Q: How does this nanobody sit on its target, dihydrodipicolinate reductase from Roseobacteraceae?
Target: MSNRVAVTIAAAAALLVPQVAQAELKRIEDKSEFMQMVQGKTLSRPLVRLTVTADGRITGRGVTWDVTGSWDWKNGFFCRDLNWGGDDLGYNCQAVLANGSEMRFIADQGAGQSADFRLR
Starting nanobody: EVQLVESGGGLVQPGGSLRLSCAASGGTSSTNTMGWFRQAPGKEREFVAAILVRRGSTAYADSVKGRFTISADNSKNTAYLQMNSLKPEDTAVYYCAKFDGGFYYDWGQGTLVTVSS

Computed backbone of the complex, before any changes:
């Protein structure tokens, strides 16, 4: 019985993650430039939607649990503290790269893992 | 870099049970969420279940509530999906996912579950 279907790999992550070098992501070192890009926008990726506001707050959801947190801009890095569903995710300063529609956060001041969000 | 290996899929009759496992290796040990997704032929990948590993809080898709149970063994970096009362509409490739403290996530390669007489 050939009910095994060659699954078309349509992982939400695969569809939302840039496959190839898309338009070049530019390093964002200026706080005001960062805020111009995120103000009024939702940072989204599969199962995650976050809002970053000028008052230093982060709000949103991951999976079905609330995300809350705070952020500041220090020495060219986005530094944030997050709580997700009651779990403290800790403090981390992240390098930010962006183009007109996407934003990449790279943990540990650019040395860590990255996450790509769409700006909507 | 995190590697995820799913196991436990197979062919089962309606009303039957399967237990899926997802072993995570590599990366840091700061995992706070593991979950399961599935993709049926011709459909988009959909959420099935997730667990906040430290607190033990769980979330389920409505279509599986009461039939599926997600659990985790943090000492083994492993999540489990106990699937009971299986129906033909549960037929899909089941994918494990892991979320780290920066909302980074990785996918496994999937394990096929077929529910058929």
């Amino acid at each position: 019985m050939s009910n095994r279907v060659a699954v078309t790999i349509a992982a939400a992550a695969a569809l939302l993650v840039p496959q190839v070098a898309q338009a070049e992501l530019k390093r964002i070192e200026d706080k005001s430039e960062f805020m111009q890009m995120v103000q009024g926008k939702t940072l989204s990726r599969p199962l995650v939607r976050l809002t970053v506001t000028a008052d230093g707050r982060i709000t949103g959801r991951g999976v079905t649990w609330d995300v809350t947190g705070s952020w500041d801009w220090k020495n060219g890095f986005f530094c944030r503290d997050l709580n997700w569903g009651g779990d403290d995710l800790g403090y981390n300063c992240q390098a930010v790269l962006a183009n007109g529609s996407e934003m990449r956060f790279i943990a540990d001041q650019g040395a860590g893992q990255s996450a790509d969000f769409r700006l909507r | 870099e995190v590697q995820l290996v799913e196991s436990g899929g197979g062919l089962v009759q309606p009303g039957g049970s399967l237990r899926l496992s997802c072993a995570a290796s590599g990366g840091t040990s700061s995992t706070n969420t593991m979950g399961w997704f599935r993709q049926a032929p011709g459909k988009e990948r959909e959420f099935v279940a997730a667990i906040l590993v430290r607190r033990g809080s769980t979330a389920y898709a409505d279509s599986v509530k009461g039939r599926f149970t997600i659990s985790a063994d943090n000492s083994k970096n492993t999540a489990y999906l106990q699937m009971n009362s299986l129906k033909p509409e549960d037929t899909a490739v089941y994918y494990c996912a892991k979320f780290d403290g920066g909302f980074y996530y990785d996918w496994g390669q999937g394990t096929l579950v077929t529910v058929s007489s």

A: CDR2 lies over target W65 and the G85–D87 stretch, CDR1 meets target W84, and CDR3 reaches from W84 to R45 and Q113–A115. Framework F37 and F47 touch target L47 and V63. Numbering is sequential along each chain, and changes always name binder residues. All structures and binding effects here are computed, so they are plausible estimates rather than measurements.

Q: L52 in CDR2 rests against target W65 and G85. In the model, does L52K tighten or loosen the complex?

A: It tightens the modelled complex and becomes the reference, the design to beat. Lysine keeps both contacts, hydrogen-bonds to the target W84 backbone and forms a salt bridge with D87. It likely suits a spot where an aromatic surface borders an acid.

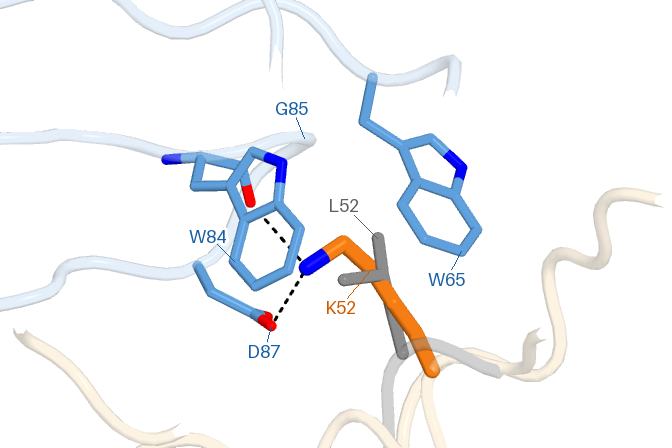
L52K beside target W65, W84, G85 and D87, with the old side chain gray, the new one orange and target residues blue. Only one of the repeated predictions is pictured each time, with dashes for its possible hydrogen bonds; some don't hold up in repeat predictions, and the text doesn't count them.

Q: T31 touches target L89, S57 hydrogen-bonds to W65, and D100 grazes Q113. Which way do T31H, S57F and D100L shift predicted affinity?

A: Neither way, so the reference stays. H31 and F57 meet the same partners, F57 without the hydrogen bond, and L100 finds no lasting contact. The new side chains seem to add little.

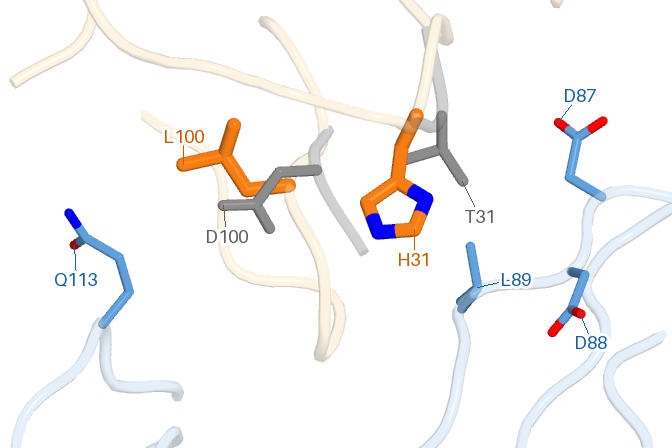
T31H and D100L with target D87, D88, L89 and Q113.

Q: In CDR3, G101's backbone bonds to target R80, F103 covers V48, V67, W84 and L89, and Y104 lies along Q113–A115. Are G101V, F103S and Y104N together enhancing, neutral or detrimental?

A: Enhancing, by prediction, and all three carry forward. V101 takes over target V48, V67 and W84, while S103 keeps a backbone bond to R45. N104 hydrogen-bonds to target R45, S114 and D116, including a backbone pairing with S114. Adding polar bonds while keeping the hydrophobic patch covered probably explains the gain.

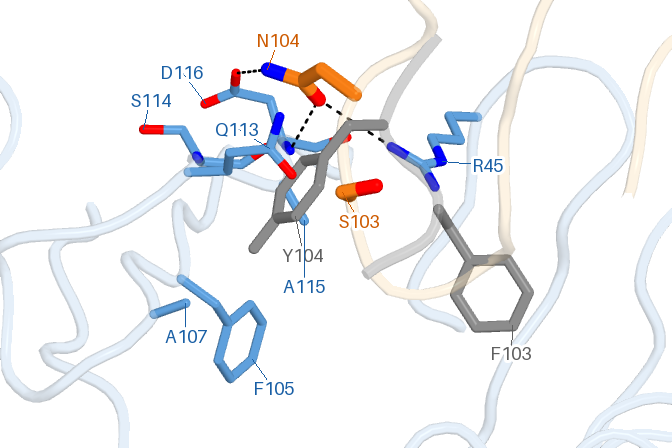
Y104N and F103S near target R45 and Q113–D116.

Q: S57 bonds to target W65, V101 fills that patch, and S103 holds R45. Do S57W, V101I and S103D tighten or loosen the complex?

A: They loosen it in the model and are dropped. W57 adds target G85 and I101 adds L89. D103 forms a salt bridge with R45 but sits near the like-charged target D116, and N104 loses its backbone pairing. That repulsion is a plausible cause, though not isolated.

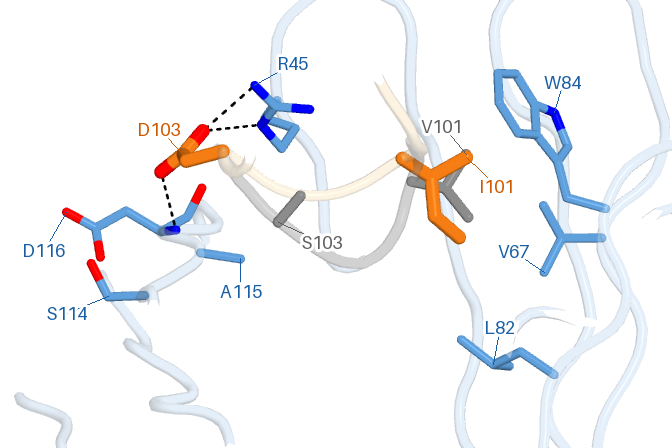
V101I and S103D among target R45, V67, W84 and D116.

Q: F99 touches target V63 and W84, V101 covers the patch, and Y105 meets R45 and P46. Where do F99I, V101G and Y105D send affinity?

A: Sharply downward, as predicted, so the reference stands. The pose shifts: I99 retains target W84, but G101 only skims it and D105 hardly reaches Q113. Uncovering the patch may unseat the loop.

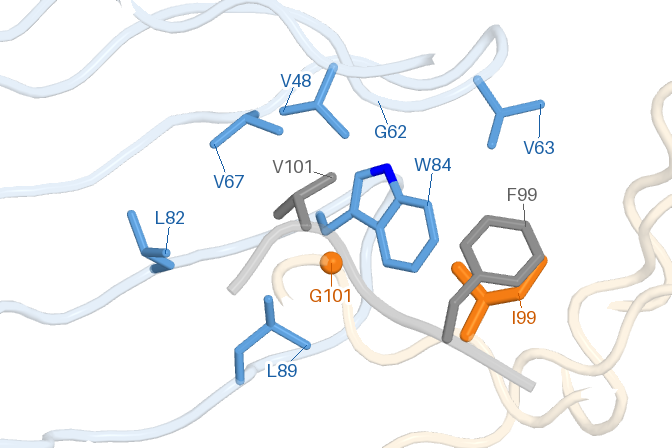
V101G and F99I with target V48, V63, V67 and W84.

Q: D100 contacts target R45, W84 and L89, V101 sits in the patch, and N104 bonds to R45, S114 and D116. How would you classify D100G, V101G and N104Y?

A: Strongly detrimental in the model, and none is kept. The glycines make almost no contact. Y104 lies along target Q113–A115 and bonds to Q94, but the asparagine's network is gone. The loop likely loses two anchors at once.

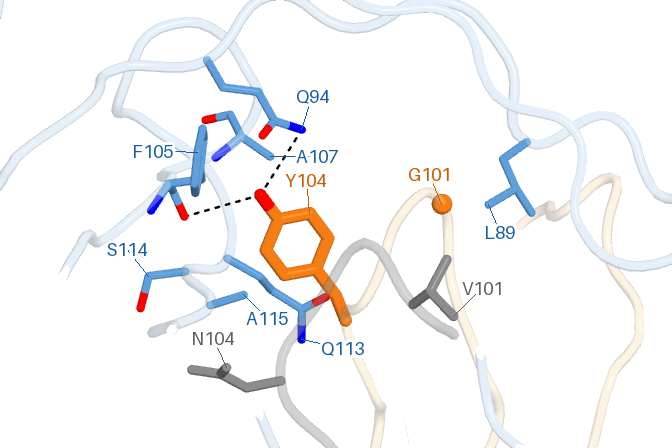
N104Y and V101G with target L89, Q94 and Q113–A115.

Q: A50 touches target W65. Does A50F tighten or loosen the complex?

A: Neither; the modelled complex is about as strong, and alanine stays. The ring meets only W65, while binder S57 loses its hydrogen bond there, so the bulk seems to buy nothing.

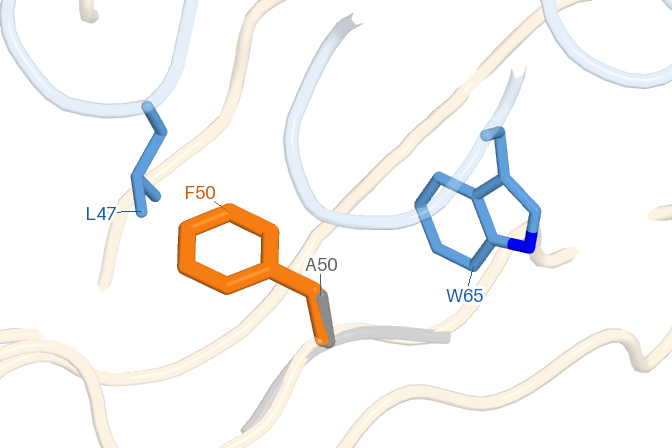
A50F beside target L47 and W65.

Q: R55 bonds to the backbone of target G85 and G86, F99 touches V63 and W84, and Y105 meets R45 and P46. Predict the direction for R55L, F99I and Y105D.

A: Upward; affinity likely rises, and this mutant becomes the reference. L55 rests on target G86 and D87, I99 keeps W84, and D105 forms a salt bridge with R45. Credit cannot be divided, but the last two changes work here with valine present, which implicates V101G in their earlier loss.

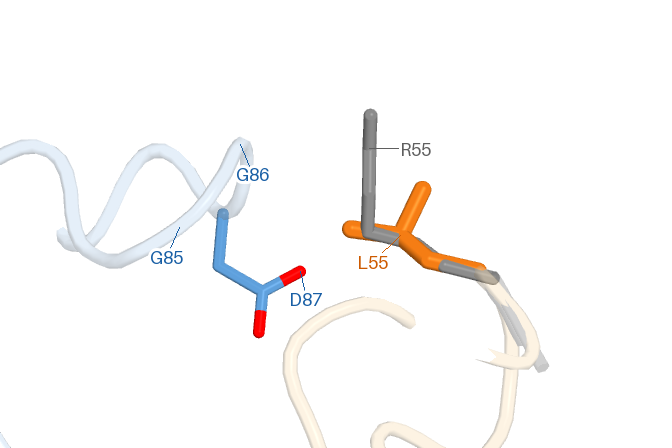
R55L against target G85, G86 and D87.

Q: D100 now holds target R45 through its backbone. Is D100S enhancing, neutral or detrimental?

A: Neutral in the prediction, so it is not adopted here. Serine keeps that bond, which presumably needs no acidic side chain.

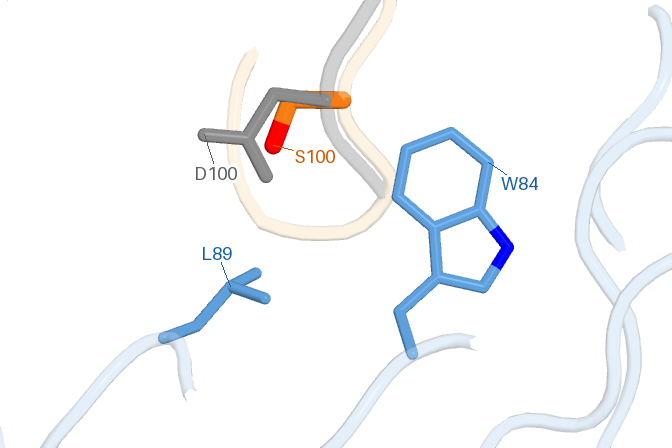
D100S near target W84 and L89.

Q: L55 touches target G86 and D87, V101 covers the patch, and N104 bonds to S114 and D116. Do L55Y, V101G and N104F tighten or loosen the complex?

A: They greatly loosen the modelled complex and are discarded. Y55 bonds to the target G86 backbone, but the pose moves, leaving G101 and F104 only glancing contacts. Again, both apparent CDR3 anchors are missing.

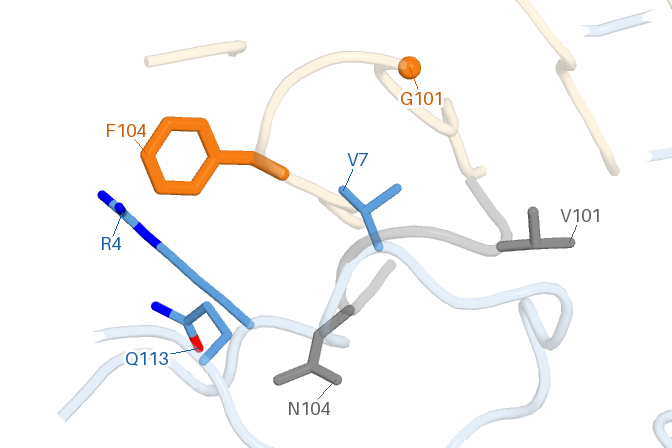
N104F and V101G, with the old binder laid onto the new pose, and target R4, V7 and Q113.

Q: T33 in CDR1 touches target W65 and W84. Which way does T33I move affinity?

A: Steeply downward in the prediction, so threonine stays. Isoleucine meets both tryptophans, but binder K52 no longer nestles against target W84 and G85, and binder F47 loses L47. Crowding is possible, though the contacts do not fully explain so large a drop.

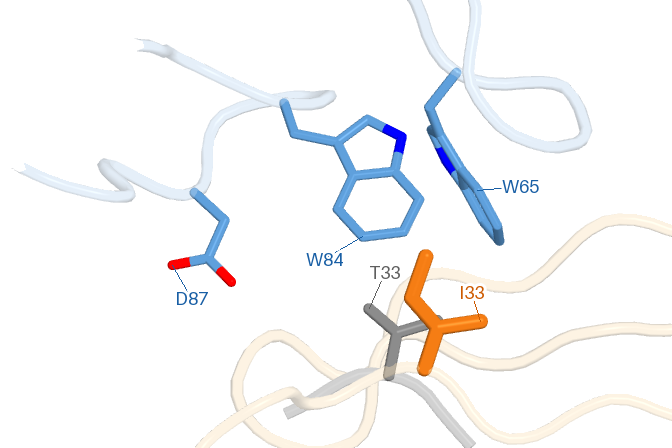
T33I with target W65, W84 and D87.

Q: S29 has no lasting contact, D100's backbone holds target R45, and G102 skims R45, R80, L89 and A115. How do you classify S29F, D100S and G102T?

A: Predicted to be enhancing, giving a new reference. F29 stays clear of the target, S100 keeps the bond, and T102 settles against target R80, although V101 loses its backbone bond to R45. Since D100S alone is neutral, T102 is the likeliest contributor.

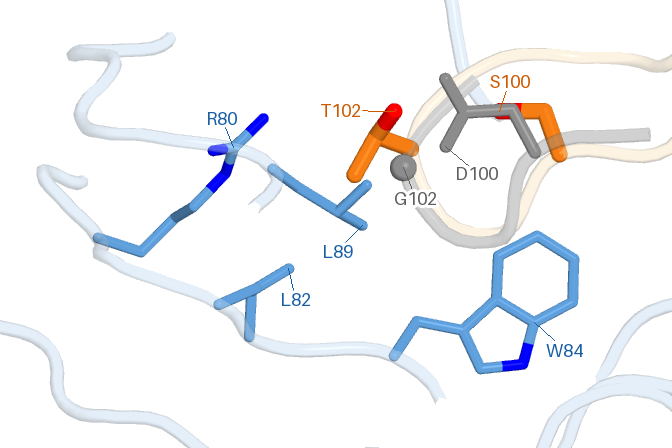
G102T and D100S with target R80, L82, W84 and L89.

Q: R54 bonds to target G86 and pairs with D87, V101 fills the patch, and D105 pairs with R45. Do R54T, V101L and D105N tighten or loosen the complex?

A: Neither, in the model, so the reference holds. Both salt bridges vanish, while L101 covers the patch, adds target L89 and restores the backbone bond to R45. Either the effects cancel or those bridges matter little.

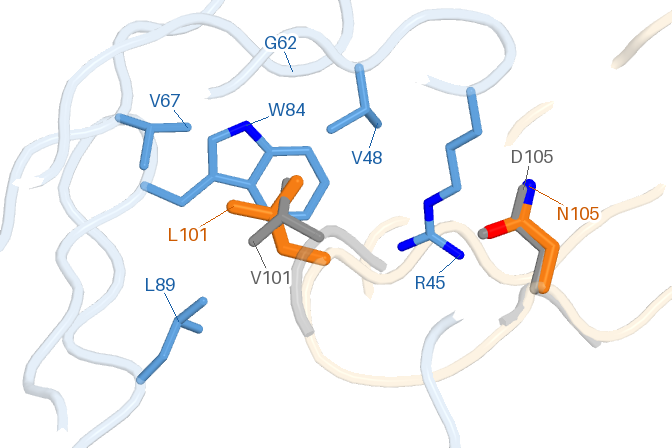
V101L and D105N with target R45, V48, V67, W84 and L89.

Q: S57 touches target W65. Predict the direction for S57W alone.

A: Neither direction; affinity is likely unchanged, and serine stays. Tryptophan adds target G85, but binder T33 and K52 give up some contacts, apparently an even trade.

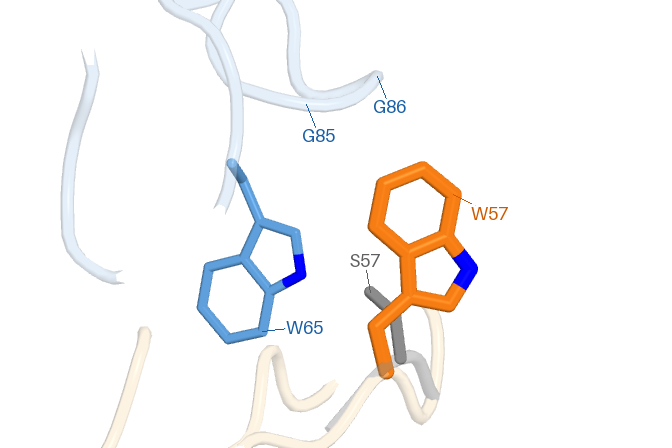
S57W beside target W65, G85 and G86.

Q: I51 grazes target W65, S57 touches it, and N104 bonds to S114 and D116. Are I51L, S57N and N104V enhancing, neutral or detrimental?

A: Detrimental by prediction, and not kept. L51 remains marginal and N57 gains a bond to the target G85 backbone, but V104 only brushes R45 and S114. Losing the asparagine's hydrogen bonds is the probable cost.

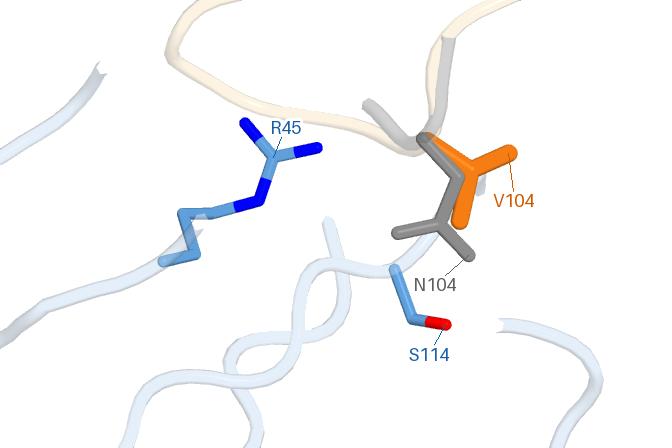
N104V, with the old binder laid onto the new pose, near target R45 and S114.

Q: T33 touches both target tryptophans, T102 meets R80, and N104 holds S114 and D116. Do T33M, T102W and N104H tighten or loosen the complex?

A: They loosen it greatly in the model, so the reference remains. M33 adds target V63, and W102 reaches a hydrophobic cluster including target L50, F78 and L82. Yet H104 loses target D116, binder I99 loses W84, and V101 loses V48. The bulk may displace established contacts, but no single change can be blamed.

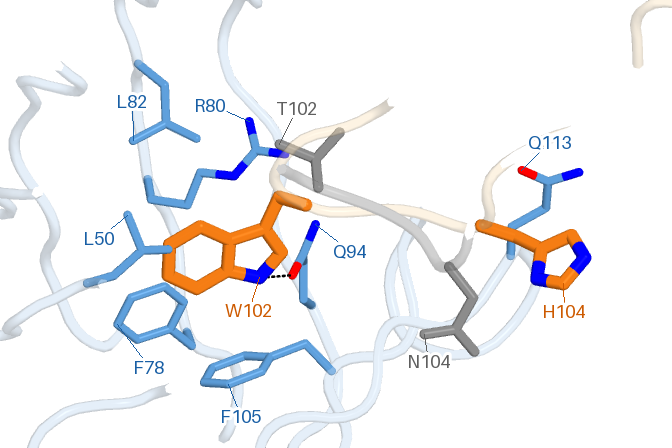
T102W and N104H among target L50, F78, R80, L82, Q94 and Q113.

Q: T58 grazes target W65, I99 touches V63 and W84, and D105 pairs with R45. Where do T58N, I99G and D105L send affinity?

A: Downward; affinity likely drops, and they are set aside. All three new residues make only faint contact. The lost hydrophobic side chain at 99 probably matters, perhaps along with the salt bridge.

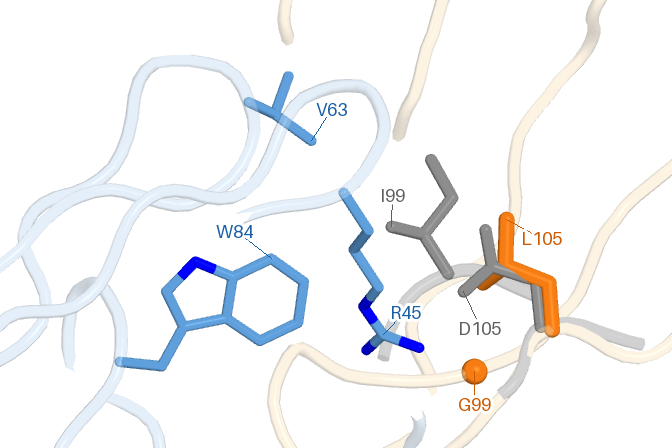
I99G and D105L with target R45, V63 and W84.

Q: Which design is best overall?

A: The reference that gained S29F, D100S and G102T, which also carries L52K, R55L, F99I, G101V, F103S, Y104N and Y105D. It is predicted to bind far better than the start, with a confidently modelled interface.
Final nanobody: EVQLVESGGGLVQPGGSLRLSCAASGGTFSTNTMGWFRQAPGKEREFVAAIKVRLGSTAYADSVKGRFTISADNSKNTAYLQMNSLKPEDTAVYYCAKISVTSNDDWGQGTLVTVSS

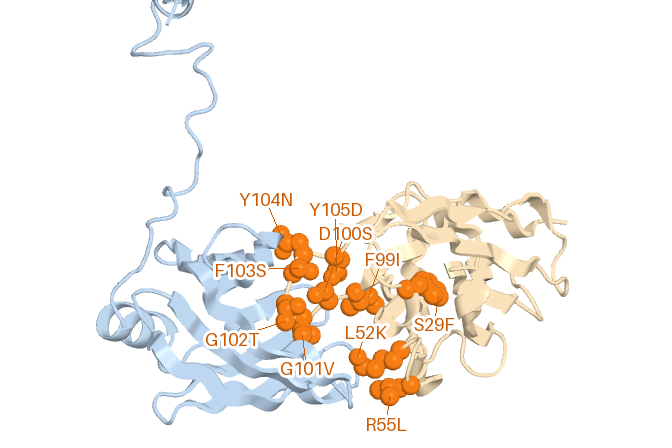
The final complex, target pale blue and binder pale orange, with side chains that differ from the start as orange spheres.

Q: What does this target want from a binder?

A: The predictions favor an aliphatic side chain at binder 101 over target V48, V67 and W84, a hydrophobic one at 99, and asparagine at 104 bonding to target S114 and D116. They favor lysine at 52 reaching target D87, and threonine at 33 against W65 and W84. Small polar residues suit 102 and 103, and aspartate at 105 complements target R45, though it may be dispensable. Aromatics at 50 or 57 bring no predicted gain. The predictions argue against enlarging 33, replacing N104, returning 101 to glycine once F103 is gone and, more tentatively, putting an acid at 103 beside target D116.